# Reshaping a nanobody against a barstar-domain protein

The starting design was a 120-residue nanobody (VHH) modelled against a barstar (barnase inhibitor) domain-containing protein from *Chitinimonas*.

Target sequence: MPLIRIEFVNVSQVEDFYEQLEGQLELDYEMGHSLDAVYDVLTDTEGTIELVWHDAGFSRVALGDWFLRVMDVLNIVSTERDDLTVTLD

Starting nanobody: QVQLVESGGGMVQPGGSLRLSCAASGFTFSRYAMSWVRRAPGKGPEWVSTIFAFINIADYADSVKGRFTISRDNAKNTLYLQMNSLKPEDTALYYCAKLDFRYPEEERYWGQGTQVTVSS

Co-folded model of the target and the binder:
Amino acid sequence: MPLIRIEFVNVSQVEDFYEQLEGQLELDYEMGHSLDAVYDVLTDTEGTIELVWHDAGFSRVALGDWFLRVMDVLNIVSTERDDLTVTLD
Amino acid sequence: QVQLVESGGGMVQPGGSLRLSCAASGFTFSRYAMSWVRRAPGKGPEWVSTIFAFINIADYADSVKGRFTISRDNAKNTLYLQMNSLKPEDTALYYCAKLDFRYPEEERYWGQGTQVTVSS
């Protein structure tokens, strides 16, 4: 059972999120840069996912409403799998 | 089928307090993020507050920070909004919403709303 640790650092633009997520997943393809693509990739990933978002308060201010939208994506994935953990520091 | 029923509104003077409730049924309440949204007369919807399910984080519109508190009771399937230091600009019809990014919040799961009126 693989453990997949995803850490977001200094996310201040929407593209920072996608680049960091894609860079930390071992995908054989380029994922789309959309919330639906985030849902799909996190739902399709095998193993335990530990996601840590450092300085989330800064990101909330910088990203505005988009931050809440991506939090909702993570929340919906959590309703469909029990092995995703999200930590905001 | 998802049902959301808001209550607790009324008429108050500026500086007063009200506590809104939202009774939820038809889904596993404890697993979903929930929001309060309001519509002032002649205006579109305005986001007020969101509380998430998987972590203890609540967030607020700047216009209500420090005055409003969102909370939830998962055992009772109920969402709350404590509104203190009410101002005339808080006058609106208040709705709760179940968040699901696959459905825009303004299109799904809003009930009839509960009216809050703040006037002298």
């Amino acid at each position: 059972m693989p453990l997949i640790r995803i850490e977001f650092v200094n996310v201040s633009q929407v593209e920072d999120f996608y680049e960091q997520l894609e860079g930390q997943l071992e995908l054989d393809y380029e994922m789309g840069h959309s919330l639906d693509a985030v849902y799909d990739v996190l739902t399709d990933t095998e193993g335990t996912i530990e996601l840590v978002w450092h300085d989330a308060g800064f990101s909330r201010v910088a990203l505005g409403d988009w931050f809440l939208r991506v939090m909702d994506v993570l929340n919906i994935v959590s309703t469909e799998r029990d092995d995703l953990t999200v930590t905001l520091d | 089928q998802v049902q959301l029923v808001e209550s607790g509104g009324g008429m108050v003077q500026p500086g007063g307090s009200l506590r809104l409730s939202c009774a939820a049924s038809g889904f596993t309440f404890s697993r979903y993020a929930m929001s309060w949204v309001r519509r002032a007369p002649g205006k579109g919807p305005e986001w007020v507050s969101t509380i998430f399910a998987f972590i203890n984080i609540a967030d607020y519109a700047d216009s209500v920070k420090g005055r409003f508190t969102i909370s939830r009771d998962n055992a009772k399937n109920t969402l709350y909004l404590q509104m203190n230091s009410l101002k005339p600009e808080d006058t609106a019809l208040y709705y709760c919403a179940k968040l699901d990014f696959r459905y825009p919040e303004e299109e799904r799961y809003w009930g009839q709303g509960t009216q809050v009126t703040v006037s002298s």

All structures and binding effects here were computed, not measured. Numbering runs sequentially along each chain rather than following an antibody scheme.

The nanobody sat on a largely helical face. In CDR3, Phe101 nestled among target Leu35, Asp36, Tyr39, Asp72, Val73 and Ile76, while Arg102 formed a salt bridge with target Glu80. CDR2 stretched from the target's helical Leu68, Met71 and Asn75 to its strand residues Val86 and Leu88, with binder Asp59 pairing with target Arg60. From CDR1, Arg31 reached target Asp82, among others.

## CDR3 and the target helices

The first mutant combined I57F, at a residue resting on target Leu88, with F101V, at the ring lodged between the helices. Predicted affinity fell. No reliable binding pose emerged, so the cause was uncertain, though valine may have been too small to replace the ring.

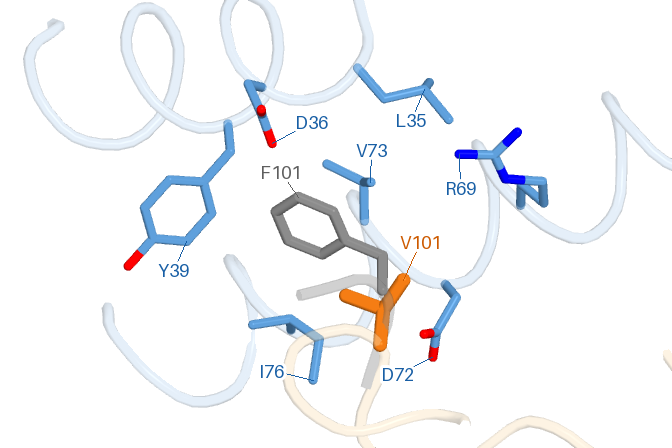
F101V, with the old side chain gray, the new one orange and target residues, including Leu35, Tyr39 and Val73, blue. In every panel, a dashed line is a polar contact in that particular model; a bond that most other predictions lack is treated as absent in the text.

Next came A53Y, F101T and R102H, altering a residue that grazed target Asn75, the same ring, and the partner of target Glu80. The predicted loss was large, and the starting design remained the running best. The mutant could not be placed confidently; a missing ring, a missing charge or crowding at position 53 could each have contributed.

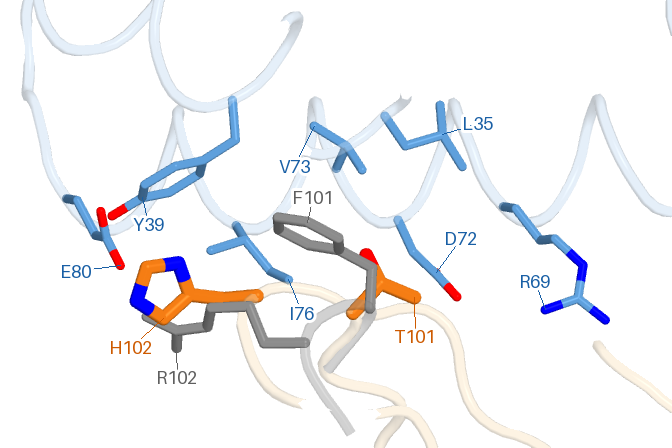
F101T and R102H near target Leu35, Tyr39, Ile76 and Glu80.

F52Y and F101Y added hydroxyls to the ring on target Leu68 and Met71 and to the ring between the helices, while P104V replaced a proline with no lasting contact. The modelled interface improved, making this the running best. Binder Tyr101 hydrogen-bonded to target Asp36, Tyr52 lay on target Met71 and Asn75, and Val104 brushed target Asp65 and Arg69. The pose shifted, shedding CDR1 contacts with target Ile76, Thr79 and Asp82. The new hydrogen bond plausibly helped, but its share could not be separated.

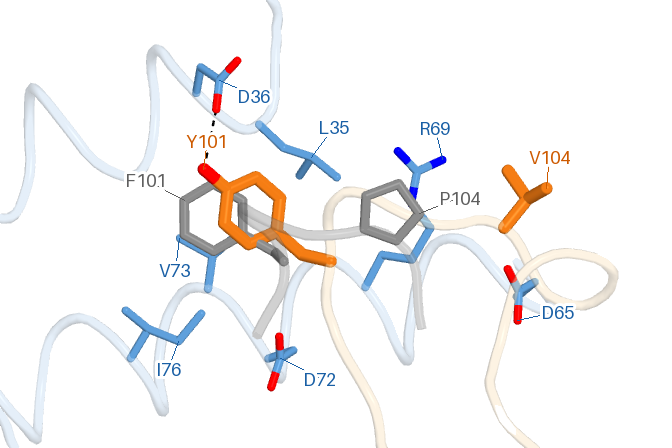
F101Y and P104V with target Asp36, Asp65, Arg69 and Asp72.

I57V then shortened a side chain touching target Val86 and Leu88, and Y101F removed the hydroxyl bonded to target Asp36. This mutant was inferior by the score. The ring kept its packing without that bond, and binder Val57 reached only target Leu88. Either loss might explain the result.

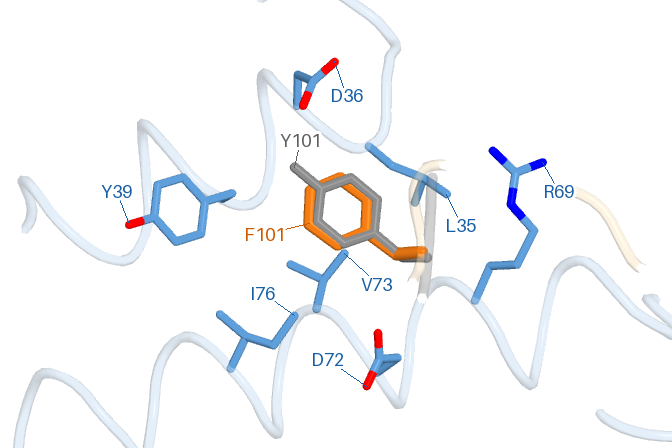
Y101F among target Leu35, Asp36, Arg69 and Asp72.

Y101W enlarged the ring beside target Asp36, and Y103Q replaced a residue that only skimmed target Arg69. Predicted affinity rose, and both changes were carried forward. Binder Trp101 picked up target Tyr39, giving up target Ile76 and the Asp36 hydrogen bond, while Gln103 stayed peripheral. That bond was apparently dispensable, perhaps because a broader ring compensated.

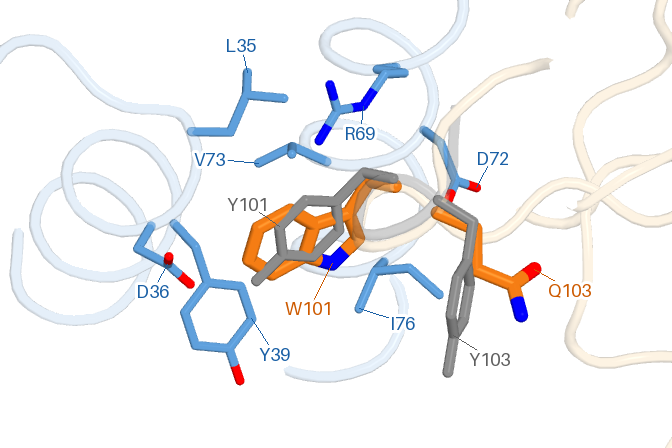
Y101W and Y103Q with target Asp36, Tyr39 and Arg69.

## Around target Asn75 and the neighbouring strand

A33L enlarged a CDR1 residue lightly touching target Asp72 and Asn75, while F54I replaced a ring now lying on target Asn75, Ser78 and Thr79. The modelled interface deteriorated sharply. Binder Leu33 packed against target Met71, Asp72 and Asn75, and Ile54 kept the ring's partners, but framework Trp47 and Asp62 lost target Leu68 and Arg60, respectively. Added bulk may have unsettled the fit despite the extra local contacts.

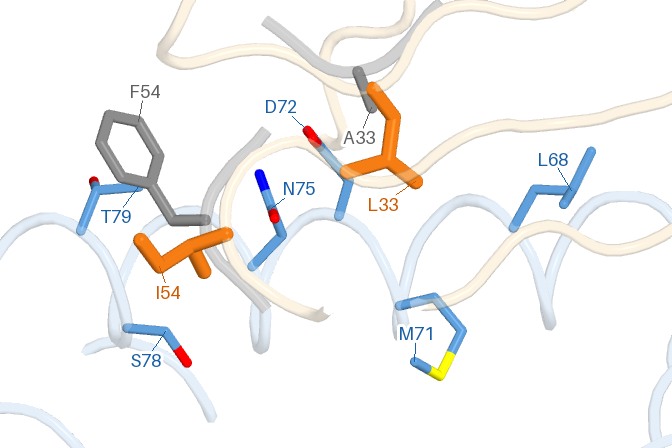
F54I and A33L against target Met71, Asp72, Asn75 and Thr79.

F54T, I57T and D59M changed that same ring, the contact with target Val86 and Leu88, and the salt bridge to target Arg60. Predicted affinity was essentially unchanged, so the running best stayed. Both threonines packed less, but binder Met59 lay against target Arg60 and Phe67, and binder Ile55 gained target Met71 and Leu74. Gains and losses may have cancelled.

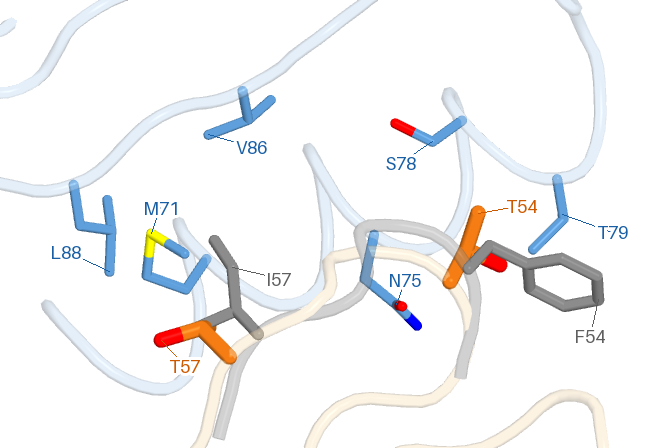
F54T and I57T near target Asn75, Thr79, Val86 and Leu88.

I55L and I57V altered the isoleucines covering target Asn75, Val86 and Leu88, while W101F shrank the ring against target Tyr39. The result was a predicted loss. Binder Phe101 traded target Tyr39 for Ile76, and neither Leu55 nor Val57 held a stable contact. This suggested that shape mattered along the strand, as well as hydrophobicity.

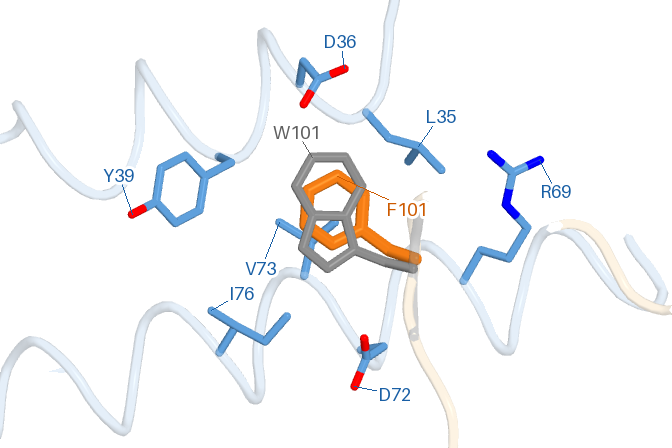
W101F among target Leu35, Tyr39, Val73 and Ile76.

Another mutant joined A33L and L99Y, both at residues grazing target Asp72, with W101Q at the ring between the helices. It was far inferior by the score and had no dependable pose. Crowding from the larger residues and loss of aromatic packing were both plausible causes.

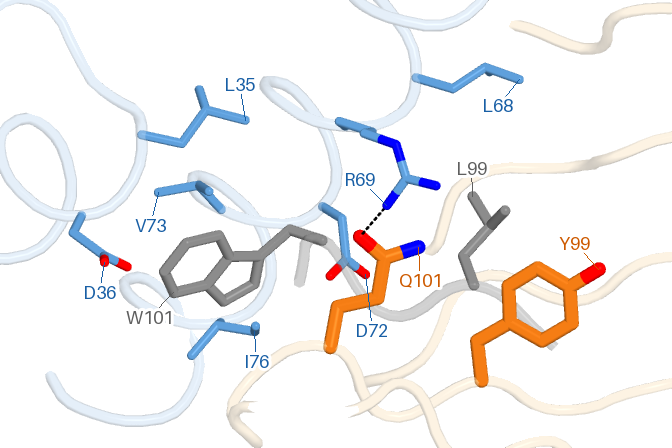
W101Q and L99Y near target Leu35, Leu68 and Asp72.

A53G removed the methyl from a residue with a backbone hydrogen bond to target Asn75, and W101F again reduced the ring beside target Leu35 and Tyr39. The pair brought a predicted gain and became the running best. Binder Gly53 kept the bond, Phe101 touched both target Tyr39 and Ile76, and binder Ile55 and Ile57 added target Leu74 and Met71, respectively. Glycine may have let CDR2 settle closer. W101F had also appeared in a predicted loss, a reminder to read each change alongside its companions.

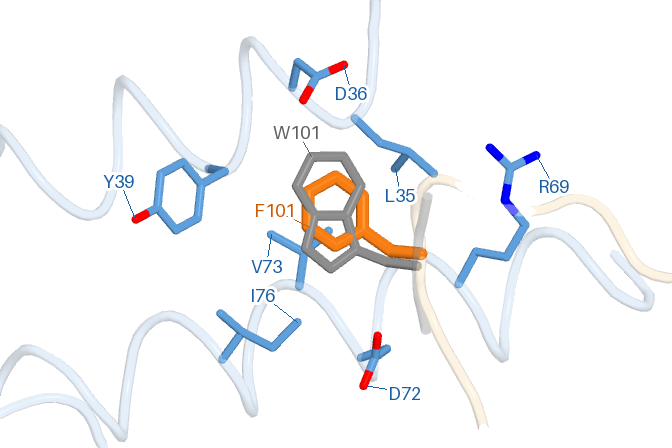
W101F with target Tyr39, Arg69, Asp72 and Ile76.

## The aromatic contacts and the charged rim

F54P replaced the ring on target Asn75, Ser78 and Thr79. It came with E105R, at a glutamate close to the like-charged target Asp65, and R108H, at an arginine salt-bridged to that aspartate. Predicted affinity fell steeply, and no pose was convincing. Proline may have distorted CDR2, or losing the arginine may have outweighed any relief of repulsion.

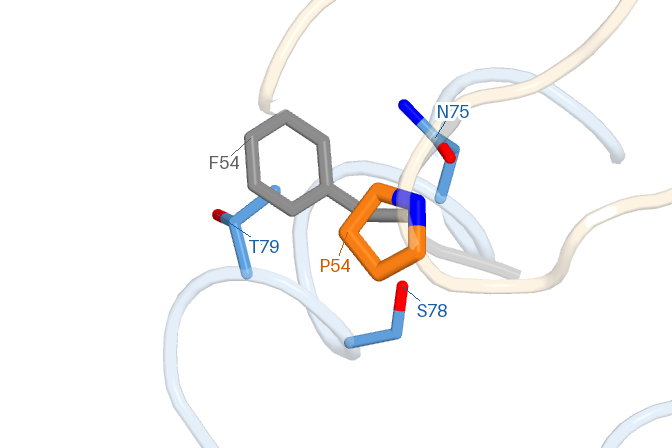
F54P beside target Asn75, Ser78 and Thr79.

F54L and R108Y revisited that ring and the bridge to target Asp65. A large predicted loss followed, with the pose again unresolved. Since binder position 54 had accepted threonine in another combination, suspicion fell partly on losing Arg108, although no mutant isolated it.

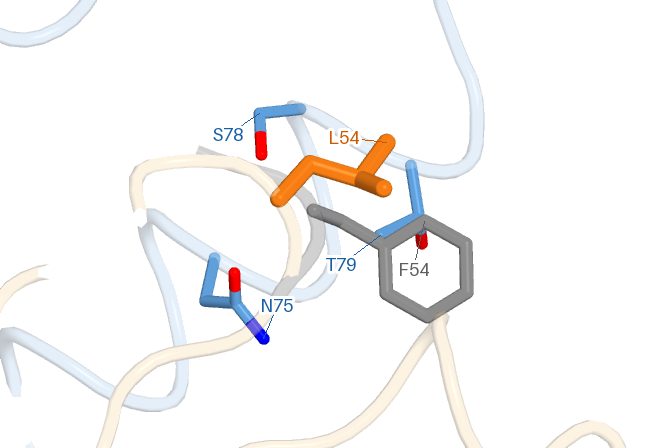
F54L beside target Asn75, Ser78 and Thr79.

D59S removed the charge paired with target Arg60, and F101D put a carboxylate in place of the ring between the helices. This mutant was far inferior by the score. It yielded no trustworthy pose, but aspartate would be expected to suit neither the hydrophobic site nor nearby target Asp36 and Asp72.

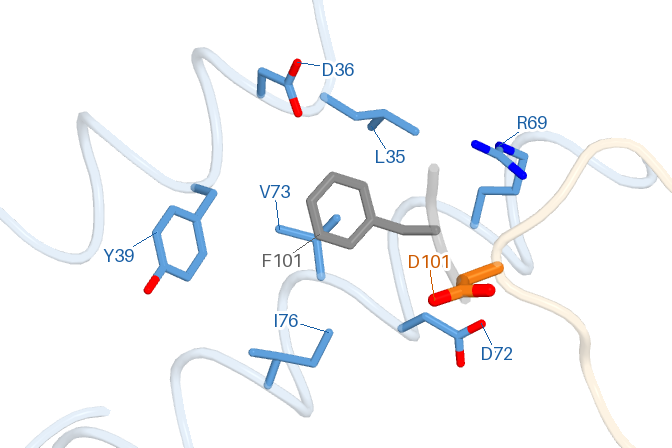
F101D among target Leu35, Asp36, Asp72 and Val73.

G53Y added a ring beside target Asn75, while F101L made the contact with target Leu35 and Val73 aliphatic. Predicted affinity dropped markedly, leaving the placement uncertain. Both mutants carrying Tyr53 also lacked an aromatic residue at 101, so crowding and lost packing could not be told apart.

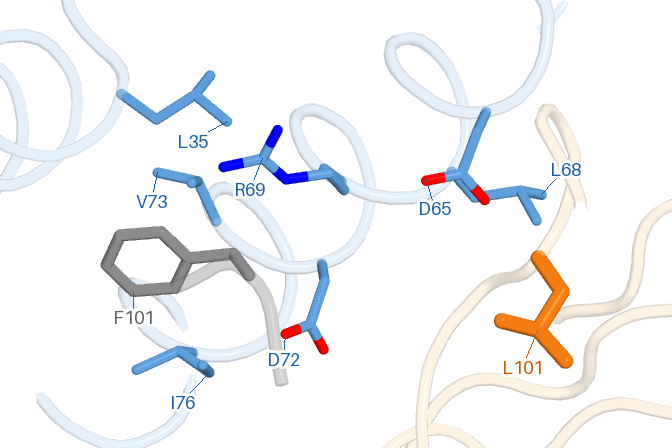
F101L, with the mutant laid onto the earlier design's pose, near target Leu35, Leu68, Asp72 and Val73.

## CDR2 from helix to strand

G53A restored the methyl near target Asn75, and I57V trimmed the residue spanning target Met71, Val86 and Leu88. The modelled interface deteriorated greatly. Binder Val57 retained only target Leu88, while Phe54 lost its packing on target Asn75 and Ile55 its backbone bond there. Two small changes together seemed to loosen the loop.

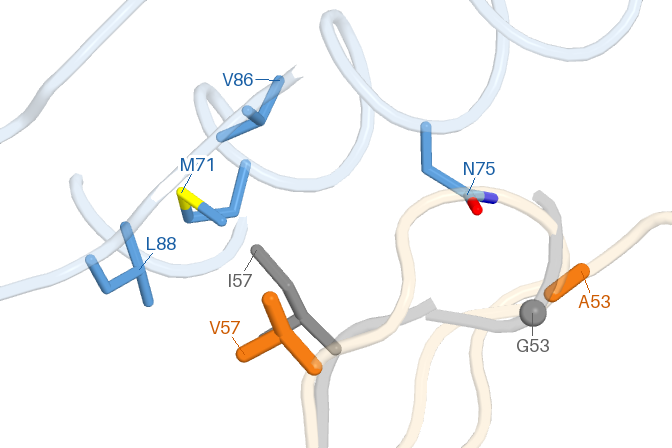
I57V and G53A with target Met71, Asn75, Val86 and Leu88.

Y52F took the hydroxyl from the ring on target Met71, Asp72 and Asn75, and F54Y added one to the ring on target Asn75, Ser78 and Thr79. Predicted affinity fell. Both rings kept their partners, so the contacts did not explain the decline.

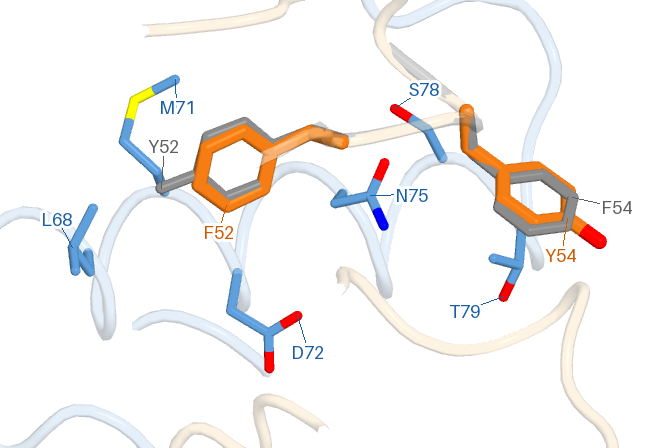
Y52F and F54Y along target Met71, Asp72, Asn75 and Thr79.

I55E introduced a charge where isoleucine had touched target Leu74, Asn75 and Val86, and I57V shortened its neighbour on the strand. The predicted loss was large. Binder Glu55 made no persistent contact, Val57 held only target Leu88, and Phe54 lost its backbone bond to target Asn75. A carboxylate was probably costly to bury on this mostly hydrophobic patch.

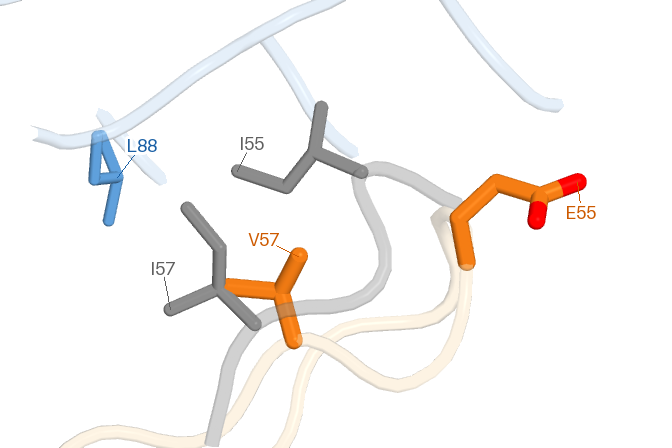
I55E and I57V near target Leu88, with the old binder laid onto the new pose.

I55N, again with I57V, offered the same patch a neutral amide in place of isoleucine. The mutant was far inferior by the score. Binder Asn55 disengaged as glutamate had, suggesting that charge was not the whole problem, though the shared I57V could have contributed to both results.

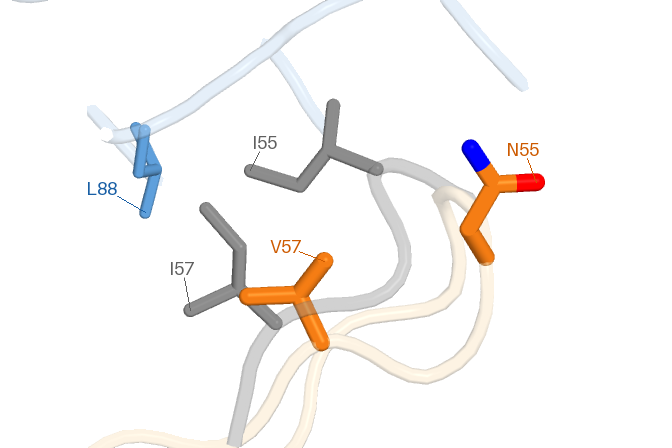
I55N and I57V near target Leu88, with the previous binder overlaid on the new pose.

## The whole interface

The best design overall carried F52Y, A53G, Y103Q and P104V, with position 101 back at phenylalanine. It was far superior to the start by the score, and its interface was confidently modelled.

Final nanobody: QVQLVESGGGMVQPGGSLRLSCAASGFTFSRYAMSWVRRAPGKGPEWVSTIYGFINIADYADSVKGRFTISRDNAKNTLYLQMNSLKPEDTALYYCAKLDFRQVEEERYWGQGTQVTVSS

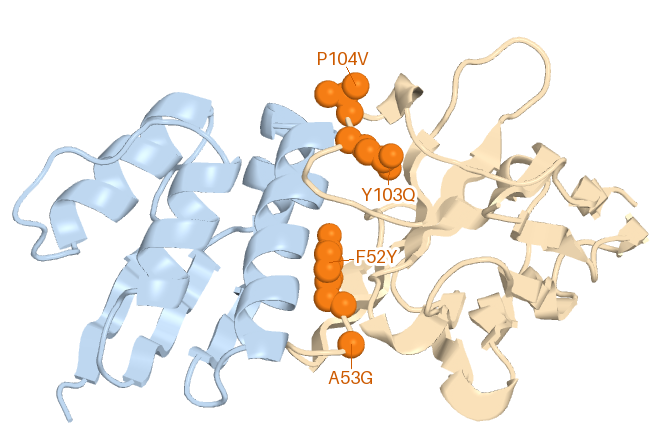
The final complex, with the target pale blue, the binder pale orange and side chains that differ from the start as orange spheres.

The predictions favored an aromatic residue at binder position 101, seated among target Leu35, Tyr39, Val73 and Ile76, with backbone hydrogen bonds to target Arg69 and Asp72. Phenylalanine, tyrosine and tryptophan each featured in a gain. In CDR2, they favored Tyr52, a tiny Gly53 and Phe54 around target Asn75, followed by Ile55 and Ile57 across target Met71, Leu74, Val86 and Leu88. At the rim, binder Asp59, Arg102 and Arg108 complemented target Arg60, Asp36 and Asp65, respectively, although methionine at 59 was tolerated in one combination.

The changes to avoid, judged only from combinations, were non-aromatic residues at binder position 101, bulk at 33 or 53, polar residues at 55, valine at 57, and replacing Phe54 and Arg108 together.